# A minibinder for a sigma factor 70 region 1.1 domain protein

The target came from an RNA polymerase sigma factor 70 region 1.1 domain-containing protein of a Solirubrobacterales bacterium.

Target sequence: MQLAGKAIHTLTRVTREKATALIGEALHSGLKKRGEKGDQAWQTITEMPEDDQHAALSSLIDNLEEEGFALYRIDEDDRG

Starting 77-residue binder: NKKKTKREKIHKVIKDASRFAIREGKKTIDKKKEELEEEEDLTEEEKAAILQALLKDIIVDAGLAIVKAVKLVKESD

The site was largely helical, with a hydrophobic patch flanked by charges. Binder helix 1 ran along target Asp52, Ser59, Asn63 and Glu67, while helix 2 covered target Leu27, Leu31 and Arg34. Both reached target Leu60, Leu64 and Phe69.

All structures and effects on binding were computed, not measured. Each design added mutations to the incumbent, the best binder so far. Residues belong to the binder unless identified as the target's.

## Design 1: K33R, A48D and V60T

V60T changed a helix 2 valine resting against target Gly30, Leu31 and Arg34, while K33R and A48D altered residues that grazed the target's N-terminal segment. The design outperformed the starting binder in silico and became the incumbent.

Thr60, similar in shape to valine, kept the same neighbors, and Arg33 and Asp48 found no lasting partners. Elsewhere Arg7 gained a salt bridge to target Asp51, but the contacts did not clearly explain the improvement.

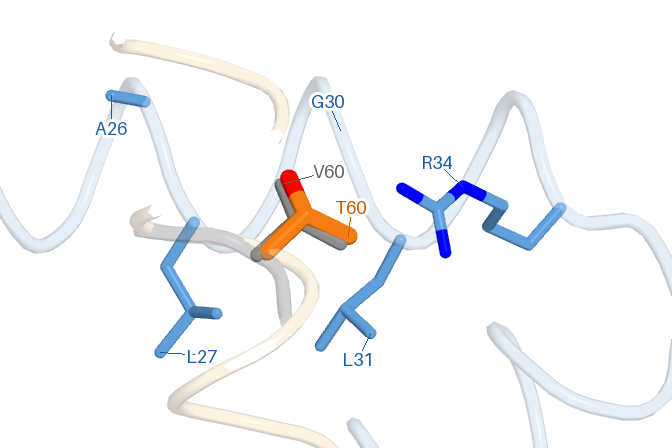
V60T beside target Gly30, Leu31 and Arg34, with the old side chain gray, the new orange and target residues blue. Here and below, any dashes link polar atoms that lie close in one sampled model; the text goes by what most predictions agree on, which may be fewer bonds.

## Design 2: H11N, D30A and I59L

H11N replaced a helix 1 histidine hydrogen-bonded to target Asp52, and I59L reshaped a helix 2 contact with target Ile23, Leu27 and Leu64. D30A lay off the interface. The combination was computed to be unfavorable and was dropped.

Asn11 merely brushed target Ala55, and Leu59 lay against target Ile23 and Leu60. Either the lost hydrogen bond or the shifted packing could have been responsible.

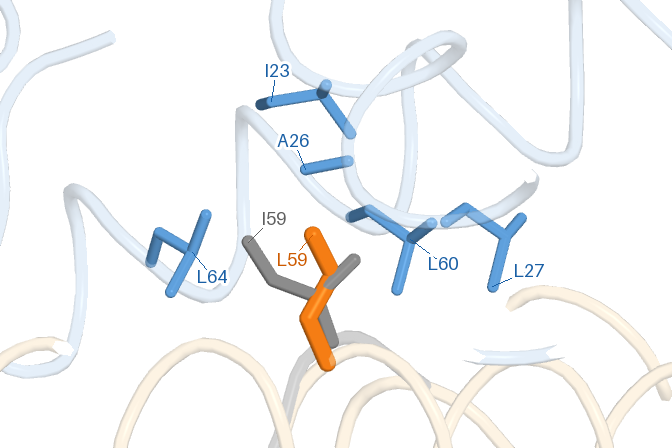
I59L among target Ile23, Leu27, Leu60 and Leu64.

## Design 3: S18A, R23K and T28I

In helix 1, S18A removed a hydroxyl bonded to target Asn63, R23K changed a neighbor of target Glu67, and T28I altered a noncontacting position. The design roughly matched the incumbent in silico and was not retained.

Ala18 still met target Ser59, and Lys23 formed a salt bridge with target Glu67. The hydroxyl seemed dispensable, unless the new bridge offset its loss.

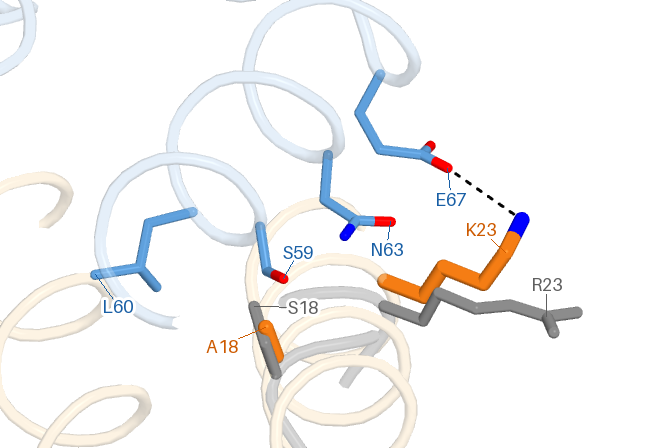
S18A and R23K near target Ser59, Asn63 and Glu67.

## Design 4: H11L, R23E and L55I

These mutations replaced His11, Arg23 and Leu55, which contacted target Asp52, Glu67 and Phe69, respectively. The result underperformed in silico, and the incumbent stood.

Leu11 could not keep the hydrogen bond, Glu23 placed a negative charge beside target Glu67, and Ile55 lost touch with the aromatic ring. Each was a plausible liability.

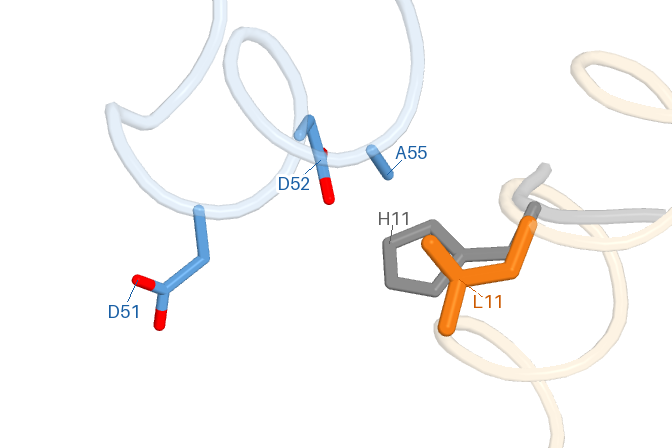
H11L opposite target Asp51, Asp52 and Ala55.

## Design 5: S18Y, R33W and L55M

S18Y enlarged the serine beside target Ser59 and Asn63, L55M changed the leucine on target Phe69, and R33W replaced an unengaged arginine. Computed to be strongly unfavorable, the set was discarded.

Tyr18 hydrogen-bonded to the backbone of target Ala56, Met55 added target Leu64, and Trp33 grazed target Lys6. However, Arg7, Ile14 and Arg19 all lost contacts, suggesting that the bulky tyrosine had displaced helix 1.

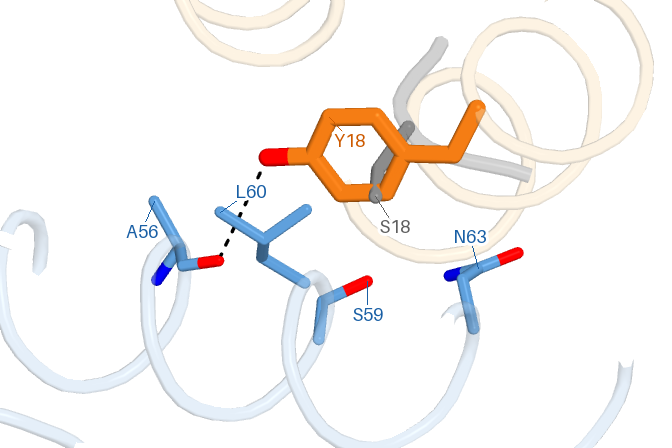
S18Y with target Ala56, Ser59, Leu60 and Asn63.

## Design 6: E45Q, D57Y and I66N

In helix 2, D57Y removed a salt bridge to target Arg34, and I66N made the residue on target Ala56 and Leu60 polar. E45Q affected no persistent contact. This design underperformed by a wide margin in silico and was set aside.

The binder could not be placed reliably, leaving its new contacts unknown. Losing a charge pair and burying an amide were both possible causes.

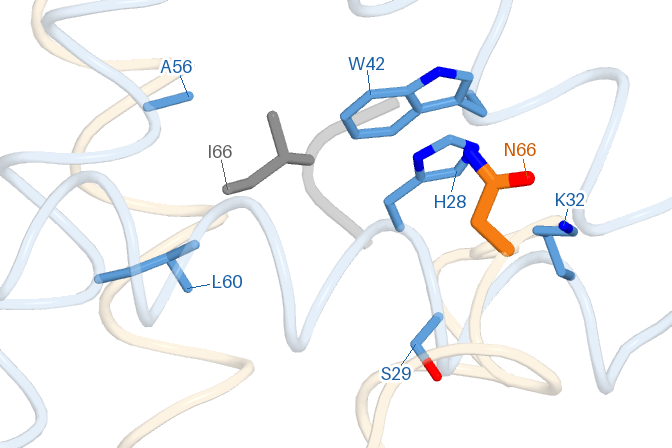
I66N, overlaid on the incumbent's pose, near target Ala56 and Leu60.

## Design 7: T60V, D61G and L64A

T60V restored valine over target Gly30, D61G removed the other salt bridge to target Arg34, and L64A shortened a leucine touching target Leu31 and Lys37. The computed effect was unfavorable, so none was kept.

Val60 preserved the threonine's contacts, but Gly61 and Ala64 scarcely reached the target. Those truncations probably mattered more, and glycine may also have loosened the helix.

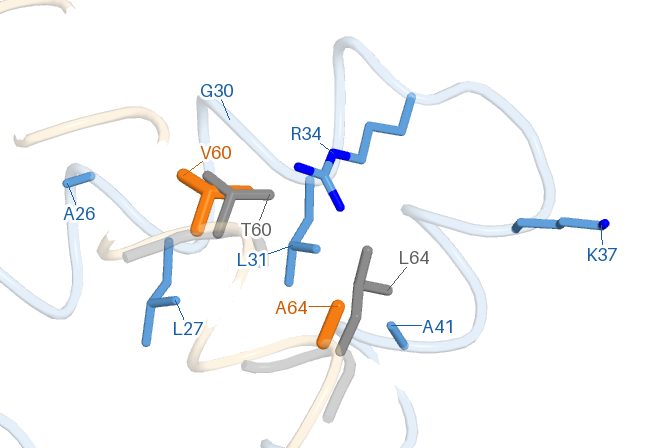
T60V and L64A near target Leu31, Arg34 and Lys37.

## Design 8: R7K, R33K and T60V

R7K exchanged the arginine paired with target Asp51. R33K and T60V restored starting residues, the first off the interface and the second over target Gly30. The computed outcome was essentially neutral, leaving the incumbent in place.

Lys7 bridged target Asp51 and Asp52, and Val60 packed as threonine had. Tolerance of both reversions hinted that A48D had mattered in design 1, although it was never tested alone.

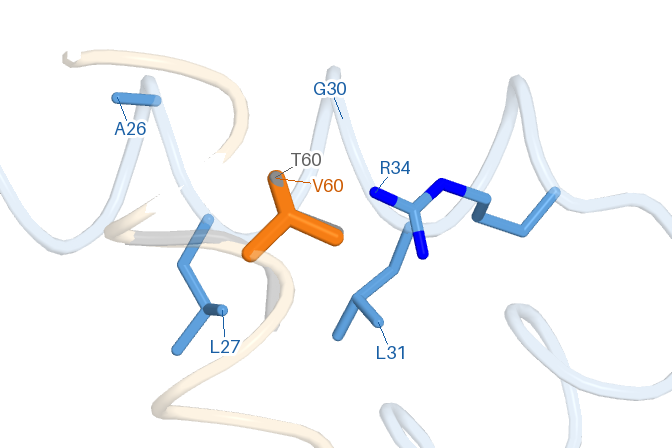
T60V against target Gly30, Leu31 and Arg34.

## Design 9: I10K, K15F and R23K

In helix 1, I10K replaced an isoleucine that grazed target Asp52, and K15F a lysine that skimmed target Ser59 and Asn63. R23K recurred beside target Glu67. This design outperformed the incumbent in silico, and all three mutations were carried forward.

Lys10 and Lys23 formed salt bridges with target Asp52 and Glu67, respectively. Phe15 lay across target Ser59 and Asn63, its backbone hydrogen-bonding to the latter. Charge pairing and fuller surface coverage probably helped, though their shares were not separated.

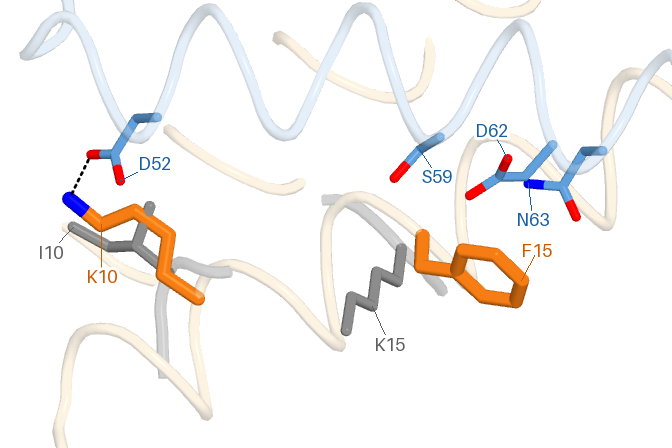
K15F and I10K facing target Asp52, Ser59 and Asn63.

## Design 10: R7Y, S18T and I59M

R7Y removed the charge paired with target Asp51, S18T added a methyl beside target Ser59 and Asn63, and I59M replaced the isoleucine on target Leu27 and Leu64. Together they underperformed the new incumbent in silico and were dropped.

Tyr7 offered only packing, Thr18 lost the serine's hydrogen bond, and Met59 moved to target Ile23 and Ala26. Phe15, Lys23 and Ile66 also lost interactions, suggesting a subtly altered fit.

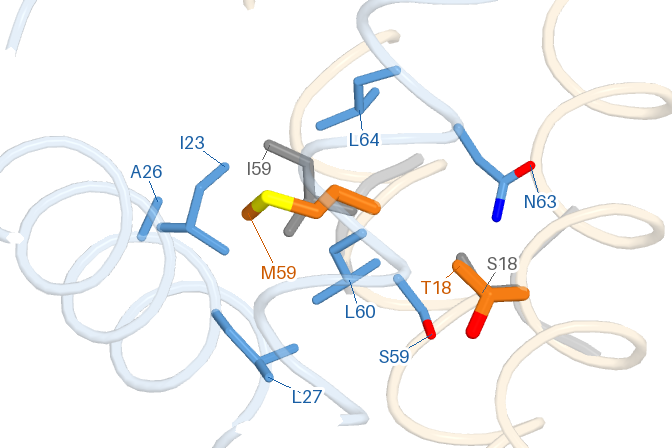
I59M and S18T near target Ile23, Leu27, Ser59 and Asn63.

## Design 11: D16E, Q52F and K74I

Q52F replaced a helix 2 glutamine that brushed the target's first three residues, while D16E and K74I fell outside the interface. Little changed in silico, and the incumbent remained.

None of the new side chains engaged the target consistently, which probably explained why the added hydrophobicity brought nothing.

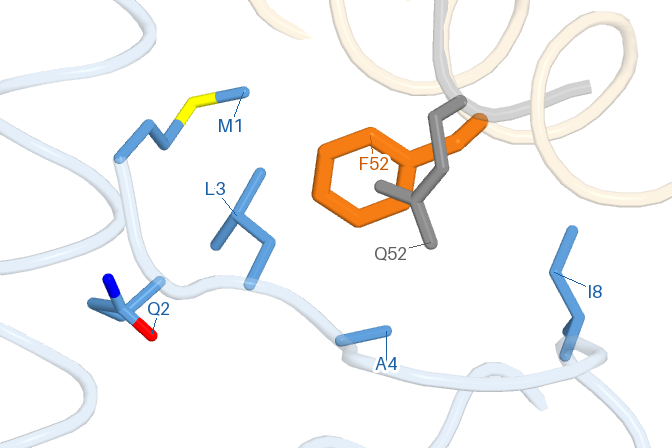
Q52F near target Met1, Gln2 and Leu3.

## Design 12: I22V, K56L and I59T

I22V trimmed a residue among target Leu60, Asn63, Leu64 and Glu67. K56L removed a hydrogen bond to target Ser29, and I59T shrank the side chain on target Leu27 and Leu64. The design was computed to be about level with the incumbent and was not adopted.

Val22 lost only target Leu60, Thr59 met target Ile23, and Leu56 settled on target Ala26. That packing, with a new hydrogen bond from the Asp57 backbone to target Arg34, may have balanced the losses.

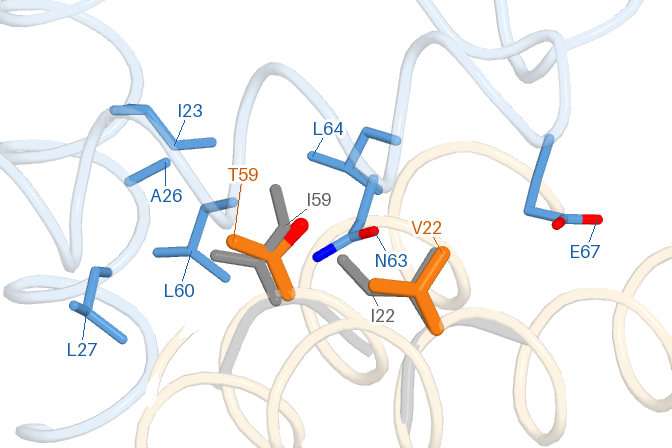
I22V and I59T among target Ile23, Leu27, Leu60 and Leu64.

## Design 13: F15N, K56H and T60H

F15N took away the ring on target Ser59 and Asn63, K56H changed the partner of target Ser29, and T60H enlarged the residue over target Gly30. The design underperformed heavily in silico and was discarded.

Asn15 and His60 hydrogen-bonded to target Asn63 and Arg34, respectively, while His56 disengaged. Since design 12 had tolerated losing Lys56, lost aromatic packing or crowding at position 60 seemed likelier causes.

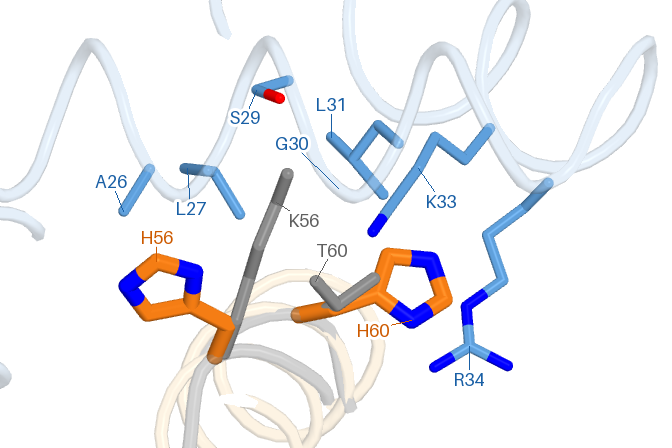
T60H and K56H beside target Ser29, Gly30 and Arg34.

## Design 14: D48F, Q52V and L55M

In helix 2, L55M replaced a leucine touching target Leu3 and Phe69, while D48F and Q52V altered residues with little or no contact. No appreciable difference was computed, and the incumbent stayed.

Met55 retained target Phe69, Val52 grazed target Ile74, and Phe48 found no partner. Methionine thus appeared acceptable here, pointing further toward Tyr18 as the problem in design 5.

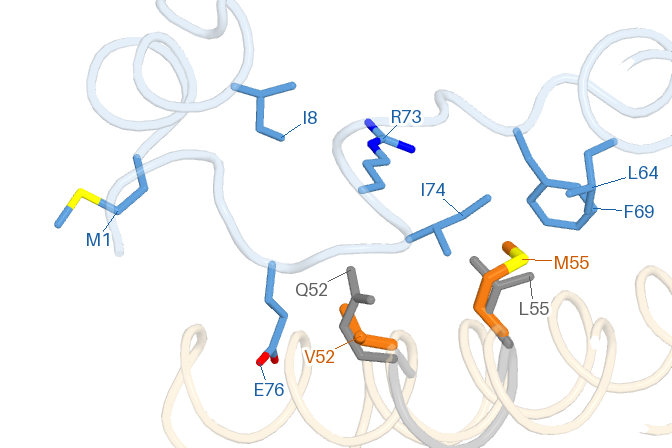
L55M and Q52V near target Phe69 and Ile74.

## Design 15: F15Y, A62K and I66V

F15Y added a hydroxyl to the ring on target Ser59 and Asn63. A62K replaced an alanine just touching target Leu60, and I66V shortened the residue on target Ala56 and Leu60. The set was computed to be highly unfavorable and was dropped.

No dependable arrangement of the complex emerged. A long, charged lysine directed into the hydrophobic patch was a plausible cause, though the other mutations could not be excluded.

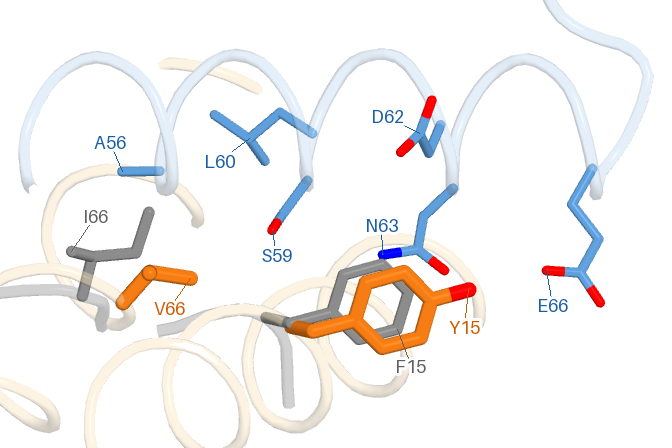
F15Y and I66V with target Ala56, Ser59, Leu60 and Asn63.

## Design 16: F15W, L51F and I59P

F15W enlarged the ring on target Ser59 and Asn63, I59P replaced the isoleucine on target Leu27 and Leu64, and L51F changed a noncontacting residue. In silico, the design underperformed the incumbent, which was retained.

Trp15 extended to target Asp62 and Phe51 stayed unengaged, but Pro59 made only glancing contacts. Lacking a backbone amide hydrogen, proline probably also disturbed helix 2.

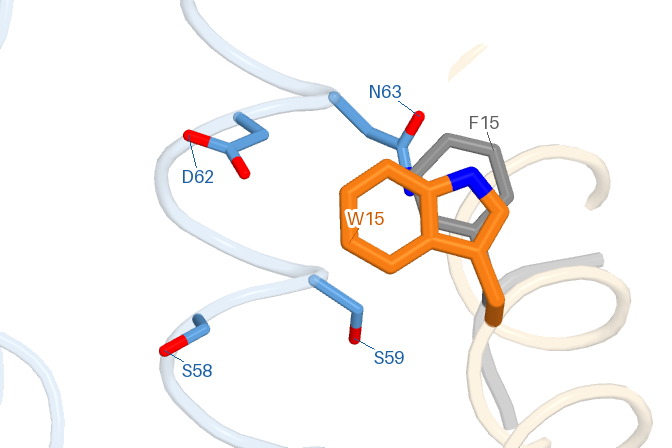
F15W over target Ser59, Asp62 and Asn63.

## Design 17: S18N, R19K and D61N

S18N and R19K changed two neighbors of target Asn63, and D61N neutralized a partner of target Arg34. They were computed to be unfavorable together and were not kept.

Asn18 hydrogen-bonded to target Ser59 and Asn63, Lys19 packed as before, and Asn61 traded the salt bridge for a hydrogen bond. The lost charge or the extra bulk at position 18 may have outweighed the new bonds.

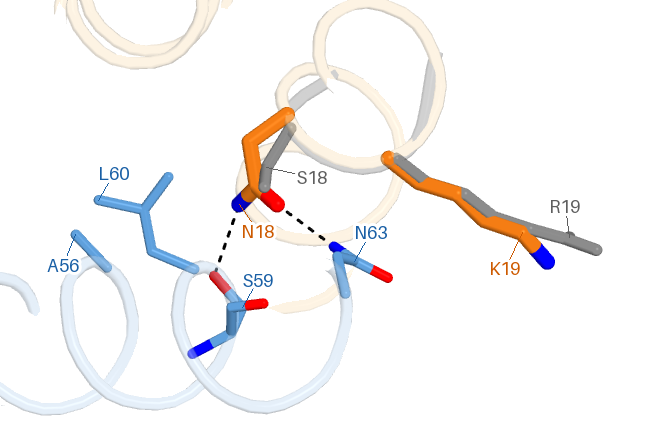
S18N and R19K near target Ser59, Leu60 and Asn63.

## What the predictions favored

Design 9 was the best overall, outperforming the starting binder in silico with I10K, K15F, R23K, K33R, A48D and V60T.

Final sequence: NKKKTKREKKHKVIFDASRFAIKEGKKTIDKKREELEEEEDLTEEEKDAILQALLKDIITDAGLAIVKAVKLVKESD

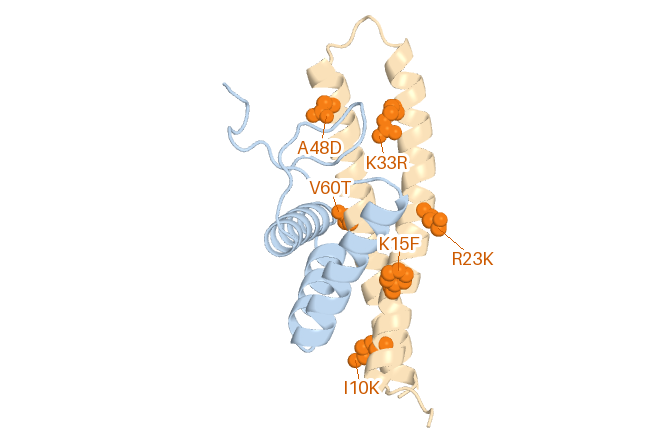
The final complex, with the target pale blue, the binder pale orange and mutated side chains as orange spheres.

Because mutations came in groups, individual preferences remained inferences. On helix 1, the predictions favored positive charges at positions 7, 10 and 23, facing target Asp51, Asp52 and Glu67. They also favored the hydrogen-bonding His11, phenylalanine at 15 and a small serine or alanine at 18.

Nonpolar Ile22, Leu55, Ile59, Leu64 and Ile66 covered the target's hydrophobic patch, although one design tolerated smaller residues at 22 and 59. Around target Gly30 and Arg34, the predictions favored compact threonine or valine at 60, flanked by aspartates at 57 and 61.

The changes to avoid, judged by the designs that underperformed in silico, were bulk at 18 or 60, an acid at 23, proline at 59, charged or polar residues at 62 or 66, and loss of either carboxylate facing target Arg34.